# Design review: a nanobody against a bacterial MBL fold metallo-hydrolase

A helical glutamine, hydrogen-bonded to the backbone of two nanobody loops, sat at the centre of the modelled site on this bacterial MBL fold metallo-hydrolase. All structures and outcomes described here came from computation, not from experiment.

Target sequence: MRFSVLGSGSGGNVSYVETRETRILVDAGLSCREIERRLGLLELEPTDVDGIVVTHEHIDHVRGVGVFARRYQVPVLINRATFSRCSGSIGNIPTPVFFNTGETLTFKDVEIHFISKCHDAADPVALTLSCDGYKLGLVTDLGRPTSLILDSIQGCDALVLEFNHDTEMLELGPYPLELKRRIRGPDGHLSNEQAAQILEMVAHEHLELIVLAHLSEVNNREQLAYREAKRIVEKACPRGPSIIVSTQNDPIPLVHIGAKAEGVSR

Starting nanobody: QLQLVESGGGLVQAGGSMRLSCAASGFILDGVSGWHRQAPGKQRELVAKILVDYAKYDDSVKGRFTISRDNTKNTVYLQMNSLKVEDTAVYYCAARDLDSRDYDYYWGQGTQVTVSS

Predicted complex (target, then binder):
Amino acid sequence: MRFSVLGSGSGGNVSYVETRETRILVDAGLSCREIERRLGLLELEPTDVDGIVVTHEHIDHVRGVGVFARRYQVPVLINRATFSRCSGSIGNIPTPVFFNTGETLTFKDVEIHFISKCHDAADPVALTLSCDGYKLGLVTDLGRPTSLILDSIQGCDALVLEFNHDTEMLELGPYPLELKRRIRGPDGHLSNEQAAQILEMVAHEHLELIVLAHLSEVNNREQLAYREAKRIVEKACPRGPSIIVSTQNDPIPLVHIGAKAEGVSR
Amino acid sequence: QLQLVESGGGLVQAGGSMRLSCAASGFILDGVSGWHRQAPGKQRELVAKILVDYAKYDDSVKGRFTISRDNTKNTVYLQMNSLKVEDTAVYYCAARDLDSRDYDYYWGQGTQVTVSS
């Protein structure tokens, strides 16, 4: 299993996941042209994408869904509430594939589990992707930890987790008080401190990689998020996972999940 | 002002049960909370931890101990069943606020649990 975060932030979110038989985008929050450009930077072909999975209807997750799906004639995996909220803006979808929140859908060789989350949307989901005994969790745009999220991401080999803001920077920062309350609220975004507590509960000795995602340009710094994640995993993981900070403007390198396990001679 | 107060420790026979309580004042128990123990001559070790209703246990206590939280009393509990002599230790509560700017845990003073054969 390989993956990349092509972009992460308020300007647009797109992740790419690849298995032996399957190539999917998780969200398409950038223009189709920009998604094509970023796939090209990783030497990936847009024509090889098999589908798009949509987590929720916010524009930074769906901006390019319609154009990309029509251009490459790929299915869009989406729940009905989310589709109802964004169908007008994304236009006609050649092949909508409706899933129910809480179910597991098999898409080619990938098992996709959809997890309800606390976010300001109609039916927002986090998800895990499993193939050949490897598990990737994508948990972004989350306002609060829940037992359902914590249970579902146990045993992930890689985790993409939201580290939106430093609590002090948000409190002292330039945003209006109402916006600060919304971001801190249960349907807002995880602070670095809250994300670190999720890591404390789910980190384990076989965790290979953590991608820090959806960092606020205003209310966070890469070094603050990285330091919190590193502090937690050094306690919990003897070997320590790799930690990558994703950004709005550049994809992270294409990462191979299972590389550490494959290096073990029998 | 921020304080954790443990109670419920004491002497118990092997095979018995005991419930430890940890009440917080000055902050809300909505972050990671847990119980640690330190036996004589050993390092402090994690026993159980909880976030929301999701609990994790050390292998030595799985199936015998249960951690829980009561939001109305701002209290975390450790129900200890089928106690063994090896469970003899000072038990410490540790907790933090989910929204705290502080990265450090608050610790209680500890309560002695002694399991006799």
């Amino acid at each position: 299993m390989r993956f990349s975060v092509l972009g992460s932030g308020s300007g647009g979110n797109v992740s790419y996941v690849e298995t032996r038989e399957t190539r999917i985008l998780v969200d398409a929050g950038l223009s189709c042209r920009e998604i094509e450009r970023r796939l090209g930077l990783l030497e990936l072909e847009p024509t090889d994408v098999d589908g798009i999975v949509v987590t929720h209807e916010h524009i930074d997750h769906v901006r390019g869904v319609g154009v990309f799906a029509r251009r490459y004639q790929v299915p869009v995996l989406i729940n009905r509430a989310t589709f109802s909220r964004c169908s007008g803006s994304i236009g006609n979808i050649p092949t909508p594939v409706f899933f129910n929140t809480g179910e597991t859908l098999t898409f080619k060789d990938v098992e996709i589990h959809f997890i309800s989350k606390c976010h300001d949307a109609a039916d927002p989901v986090a998800l895990t992707l499993s193939c050949d005994g490897y598990k990737l969790g994508l948990v972004t745009d989350l306002g609060r930890p829940t037992s359902l999220i914590l249970d579902s991401i146990q045993g992930c080999d890689a985790l993409v987790l939201e580290f939106n803001h430093d609590t002090e920077m948000l409190e002292l920062g330039p945003y209006p008080l109402e916006l600060k309350r919304r971001i801190r609220g249960p349907d807002g975004h995880l602070s670095n401190e809250q994300a670190a507590q999720i890591l404390e509960m789910v980190a384990h000795e076989h965790l290979e990689l953590i991608v820090l995602a959806h960092l606020s340009e205003v209310n966070n710094r890469e070094q603050l998020a990285y330091r919190e994640a590193k502090r937690i995993v050094e306690k919990a993981c003897p070997r320590g996972p790799s930690i990558i900070v994703s950004t709005q403007n550049d994809p992270i390198p294409l990462v191979h999940i299972g590389a550490k396990a494959e290096g073990v001679s029998r | 002002q921020l304080q954790l107060v443990e109670s419920g420790g004491g002497l118990v026979q092997a095979g018995g049960s005991m419930r430890l309580s940890c009440a917080a004042s000055g902050f809300i128990l909505d972050g990671v909370s847990g119980w640690h123990r330190q036996a004589p001559g050993k390092q402090r070790e994690l026993v159980a931890k909880i976030l929301v209703d999701y609990a994790k246990y050390d292998d030595s206590v799985k199936g015998r101990f249960t951690i829980s939280r009561d939001n109305t009393k701002n209290t975390v509990y450790l129900q200890m069943n089928s106690l063994k002599v090896e469970d003899t230790a000072v038990y410490y509560c540790a907790a933090r606020d989910l929204d705290s700017r502080d990265y450090d845990y608050y610790w209680g003073q500890g309560t002695q649990v002694t399991v006799s054969s």

Numbering runs sequentially along each chain and follows no antibody scheme. Every substitution was made in the binder, on the best design available at that point, called the template.

## The loops around the central glutamine

The V32Y+L51Y+D97P+D99K variant was predicted to bind less strongly than the starting template. In CDR1, Tyr32 kept the backbone hydrogen bond to target Gln197, while Tyr51 in CDR2 traded target Leu150 for Ile198. In CDR3, Pro97 lost the backbone bond to Gln197, and Lys99 paired with target Glu171 in place of the aspartate's links to Arg144 and Gln194. The lost polar contacts may have mattered, but no single substitution could be blamed, and the set was dropped.

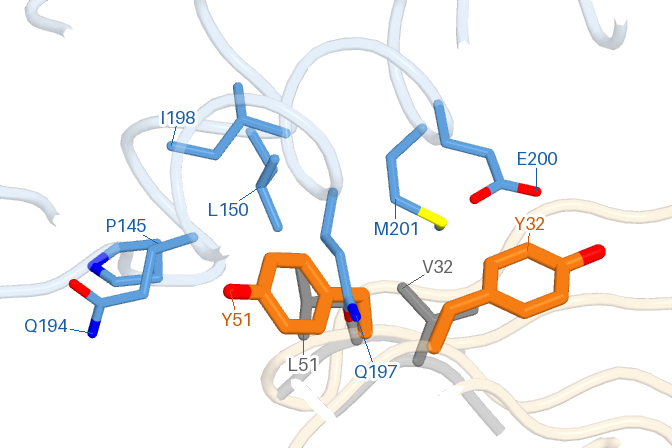
L51Y and V32Y near target Pro145, Gln197 and Met201, with old side chains in gray, new ones in orange and target residues in blue. The close-ups each come from a single predicted structure, whose polar contacts are dashed; a bond that most other predictions lack is treated as absent in the text.

With S100N+Y103Q, binding would probably have been much the same. Binder position 100 only grazed target Glu193 with either side chain. Gln103 gave up the tyrosine's contact with target Glu228 but hydrogen-bonded to the Glu193 backbone. A salt bridge formed between binder Asp104 and target Arg231 as another, between binder Asp99 and target Arg144, disappeared. Gains and losses seemed to cancel, and the template stayed.

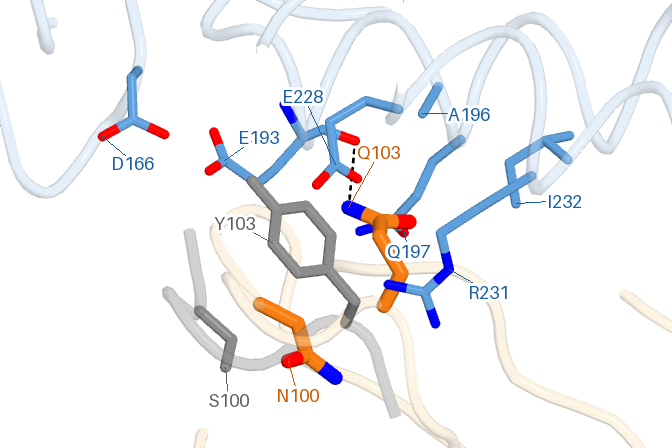
Y103Q and S100N beside target Glu193, Glu228 and Arg231.

Introducing V52W+Y54R+S100R+Y103F gave looser predicted binding. Arg54 formed a salt bridge with target Asp151 but lost the tyrosine's contact with Gln154, while Arg100 and Phe103 hardly reached the target. Trp52 extended to target Gln194 and Ile198, and its neighbour Leu51 left target Pro145 and Leu150. The added bulk may have unsettled CDR2, and the variant was set aside.

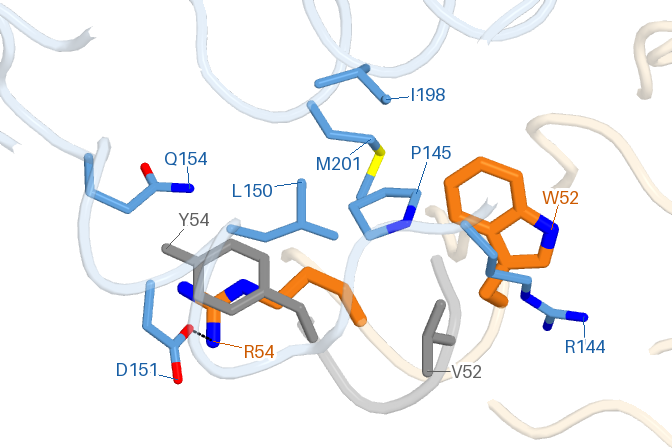
Y54R and V52W with target Arg144, Pro145, Asp151 and Gln154.

The D53E+R96V variant was also expected to bind less strongly than the template and was not kept. Glu53 retained the backbone bond to target Ser147, and Val96 lay against target Gln197 as the arginine had. The cost was perhaps indirect: binder Tyr54 and Asp97 lost their hydrogen bonds to target Gln154 and Gln197, respectively, and binder Leu98 moved off target Pro145.

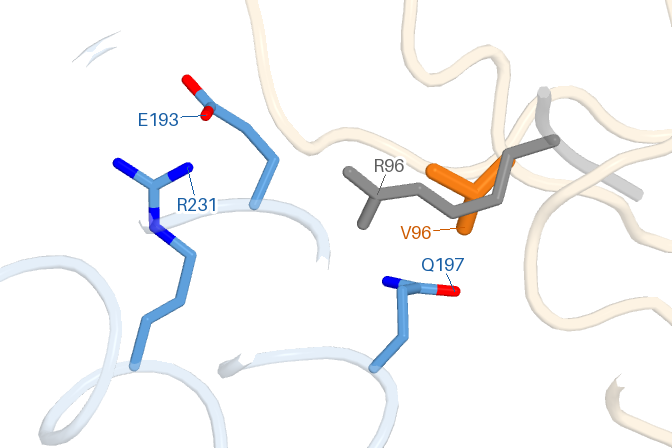
R96V among target Glu193, Gln197 and Arg231.

## The nonpolar surface around Pro145 and Ile198

With L98W alone, binding would probably have improved. Leu98 had touched target Pro145 and Gln194; the tryptophan covered these along with Arg144, Leu190, Gln197 and Ile198. Its broad indole ring plausibly buried enough nonpolar surface to outweigh the loss of this position's backbone bond to Gln197 and of some packing by binder Val32 and Leu51. This variant became the template.

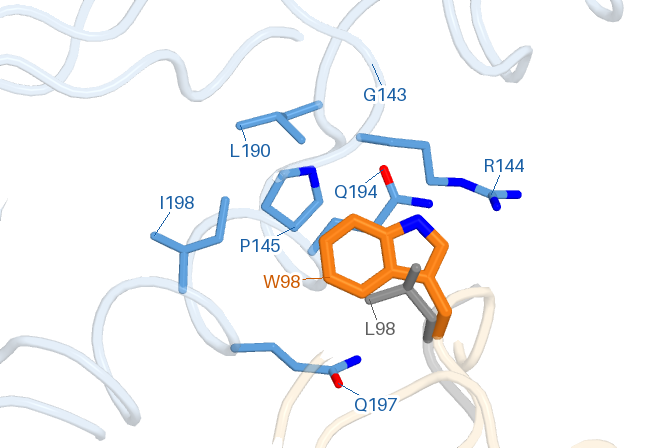
L98W with target Arg144, Pro145, Leu190, Gln194 and Ile198.

Introducing I50Q+L51V gave far looser predicted binding. In the template, Ile50 had only brushed target Met201, whereas Leu51 lay against Leu150, Ile198 and Met201. A shorter valine might have covered that hydrophobic patch poorly, but the variant could not be placed reliably on the target, so there were no new contacts to test the idea. Both substitutions were discarded.

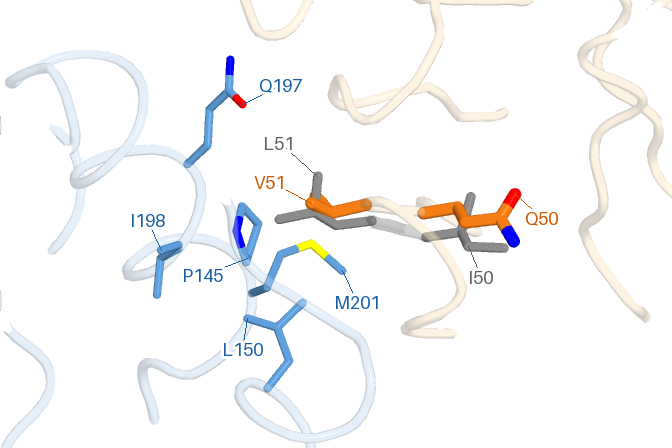
The site of L51V and I50Q, with target Leu150, Ile198 and Met201.

## The Arg231 and Ser147 flanks

The R96K variant was predicted to bind about as strongly as the template, which stayed in place. Lysine preserved both the positive charge and the contact with target Gln197. It also came near the like-charged target Arg231, with no evident net penalty.

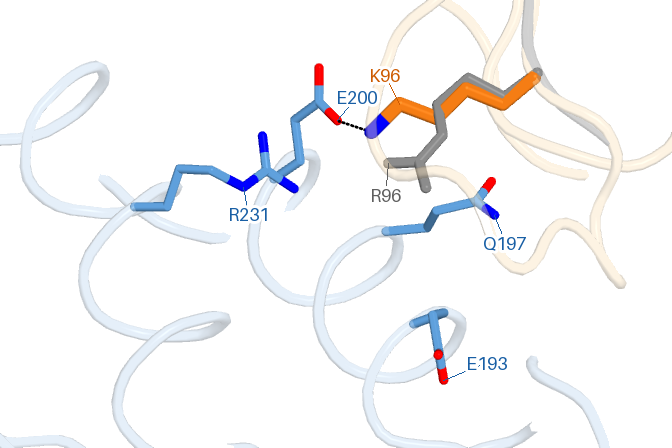
R96K near target Gln197, Glu200 and Arg231.

With V52A+Y54F+R96K+Y103G, binding would probably have been stronger. Ala52 kept the valine's contact with target Pro145, added Thr146 and formed a backbone-to-backbone hydrogen bond with Ser147, although binder positions 53 and 54 lost their bonds to that serine. Phe54 covered the same target residues as the tyrosine, including Leu150 and Gln154.

This time Lys96 formed a salt bridge with target Glu200, and Gly103 exchanged the tyrosine's packing for a backbone bond to target Arg231. Smaller side chains may have let both loops settle closer, though the credit could not be divided. All four substitutions entered the template.

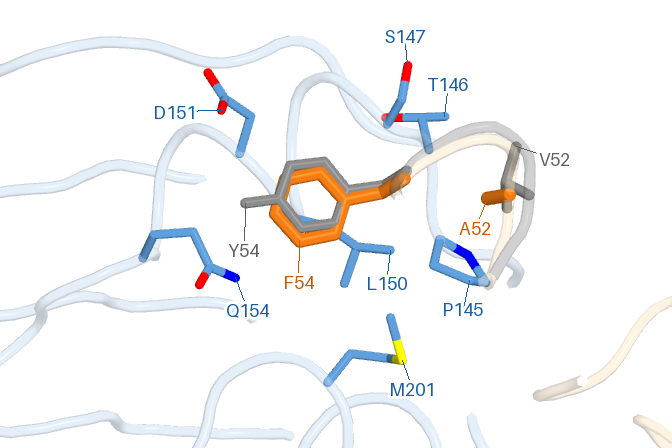
Y54F and V52A along target Pro145, Thr146, Ser147, Leu150 and Gln154.

Introducing F54L+K96F+W98L+G103Y loosened predicted binding greatly, and the variant was rejected. Leu54 lost the ring's contacts with target Ser147, Asp151 and Gln154, Phe96 could not form the salt bridge to Glu200, and Tyr103 lacked the backbone bond to Arg231. Leu98 reached only target Glu193 and Gln194, leaving Pro145, Leu190 and Ile198. Given the earlier result for L98W alone, removing the tryptophan probably contributed.

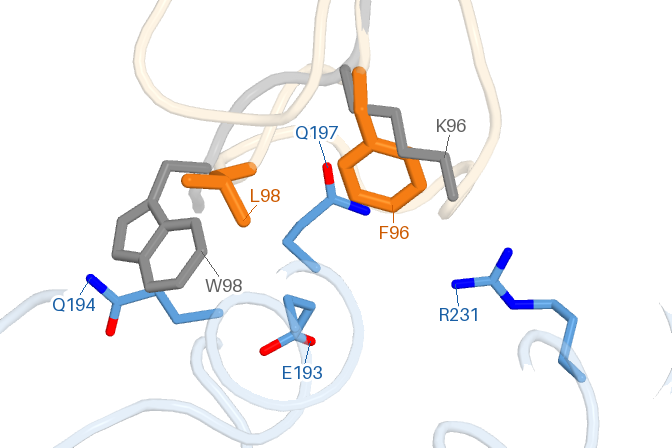
W98L and K96F near target Glu193, Gln194, Gln197 and Arg231, with the old binder laid onto the new pose.

## The helix face from Gln197 to Met201

The V32K+I50N+S100E+Y105H variant was computed to bind far less strongly than the template and was dropped. Lys32 gained a salt bridge to target Glu200 but lost the valine's packing against Gln197, and His105 lost the tyrosine's hydrogen bond to Glu200. Binder positions 50 and 100 remained marginal, so the contacts did not fully explain so large a decline. Both variants with a polar residue at 50 fared badly, which might reflect a structural role for isoleucine, though neither isolated it.

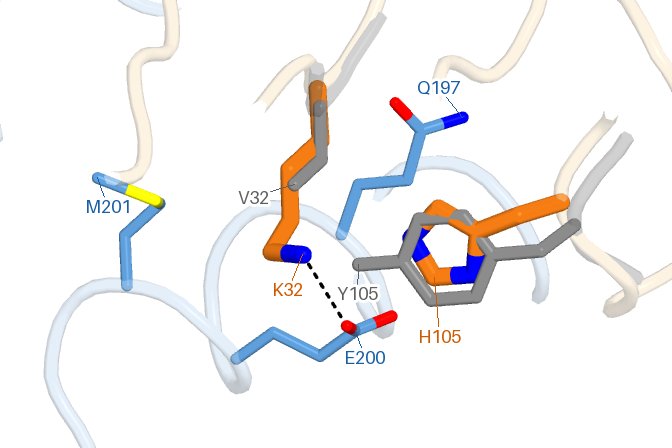
V32K and Y105H facing target Gln197, Glu200 and Met201.

With V32L+D97P, binding would probably have improved. Leu32 kept the valine's contacts with target Gln197 and Met201 and extended to Glu200. Pro97 preserved the backbone bond to Gln197, and binder Leu51 regained contact with that glutamine. The longer aliphatic chain may have fitted the helix better, and proline may have stiffened CDR3. However, D97P had also appeared in the first, poorer variant, so any benefit from it was uncertain. The pair was carried forward.

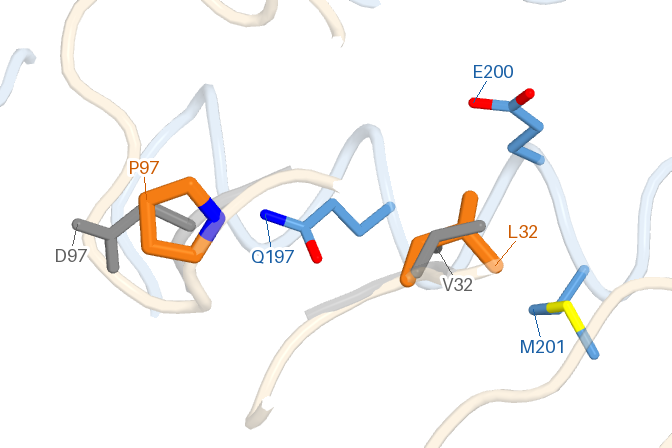
V32L and D97P beside target Gln197, Glu200 and Met201.

## The rim near Gln154 and Met201

Introducing K56L left predicted binding steady. Lys56 had hydrogen-bonded to target Gln154 and the Met201 backbone; leucine lost both bonds but still rested against Met201. Such bonds may be worth little at a rim, where water competes for them. The template kept its lysine.

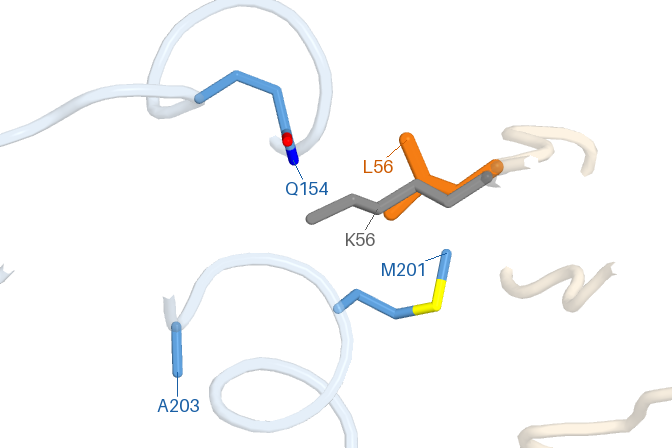
K56L with target Gln154, Met201 and Ala203.

The K56I variant was likewise predicted to bind about as strongly as the template and was not adopted. Isoleucine also retained only the packing against target Met201. Elsewhere, binder Gly103 regained its bond to target Arg231, and binder Phe54 lost touch with Met201. Again the lysine's hydrogen bonds appeared dispensable.

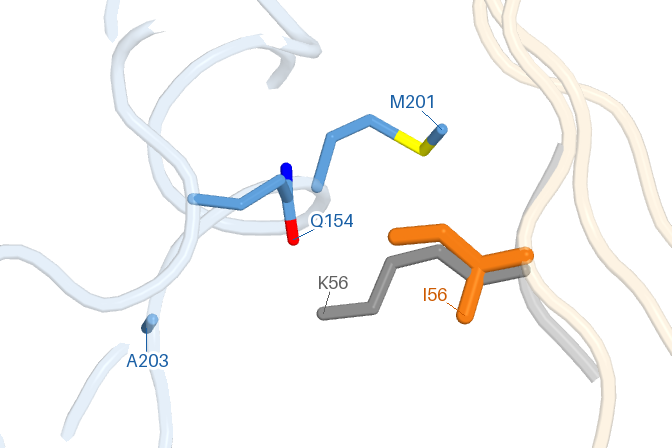
K56I with target Gln154, Met201 and Ala203.

With K49Y+I50W, binding would probably have been compromised. Tyr49 still hydrogen-bonded to target Glu200, though no longer to its backbone, and Trp50 scarcely met Met201. Binder Lys56 switched from target Gln154 to the backbones of Glu200 and Ala203. These contacts offered no clear explanation, although two large rings may have strained the base of CDR2. Neither was retained.

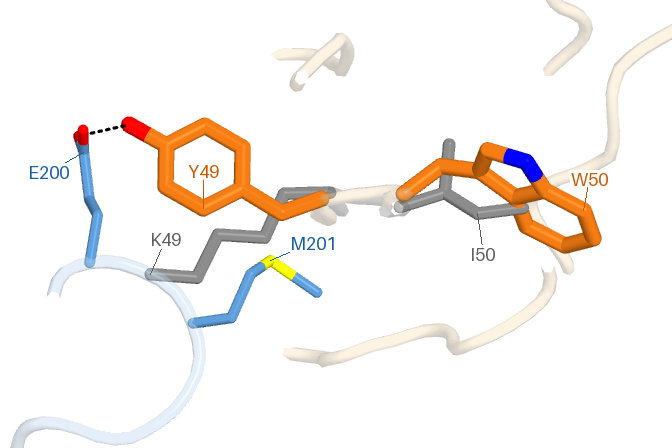
K49Y and I50W next to target Glu200 and Met201.

## The edge at Thr167 and Glu171

Introducing R101L gave essentially unchanged predicted binding, and the template stood. The arginine's salt bridge with target Glu171 gave way to a leucine contact with Thr167. Either the peripheral ion pair contributed little or the new packing made up for it.

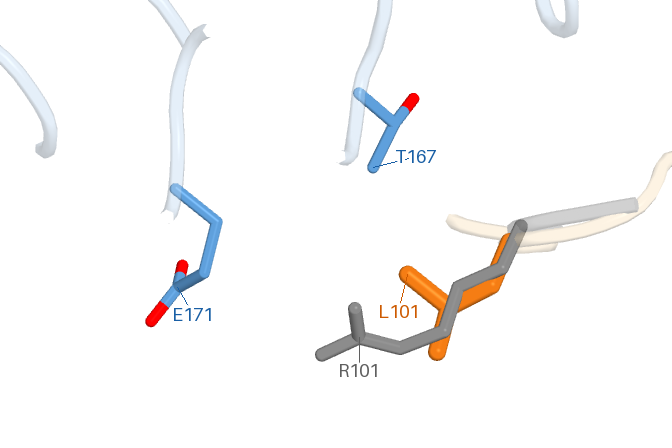
R101L near target Thr167 and Glu171.

## The interface as a whole

The best design was V32L+V52A+Y54F+R96K+D97P+L98W+Y103G. It was predicted to bind far better than the starting nanobody, and its interface was modelled with confidence.

Final sequence: QLQLVESGGGLVQAGGSMRLSCAASGFILDGLSGWHRQAPGKQRELVAKILADFAKYDDSVKGRFTISRDNTKNTVYLQMNSLKVEDTAVYYCAAKPWDSRDGDYYWGQGTQVTVSS

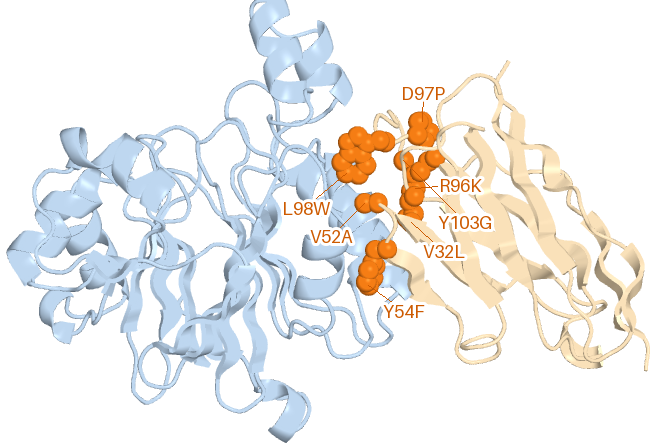
The final complex, with the target in pale blue, the binder in pale orange and side chains that differ from the start as orange spheres.

The predictions favored a binder that covered the target's nonpolar Pro145, Leu150, Leu190, Ile198 and Met201 while holding Gln197 through backbone hydrogen bonds from binder positions 32 and 97. The clearest preference was for a large aromatic at 98, where tryptophan outperformed leucine. Favored as groups were an aliphatic Leu32 with Pro97, and small residues at 52 and 103 with an aromatic Phe54 and a positive Lys96. Binder Leu51 spanned the hydrophobic patch, and Lys49, Lys96 and Tyr105 supplied polar partners for target Glu200. Binder positions 56 and 101 accepted aliphatic replacements with little predicted effect.

The predictions argued against shrinking Trp98. More tentatively, because these substitutions came only in combinations, they also disfavored replacing Ile50, Leu51 or Tyr105, reversing the charge of Asp99, and placing a large ring at 49 or 52, tyrosine or lysine at 32, or a hydrophobic residue at 96.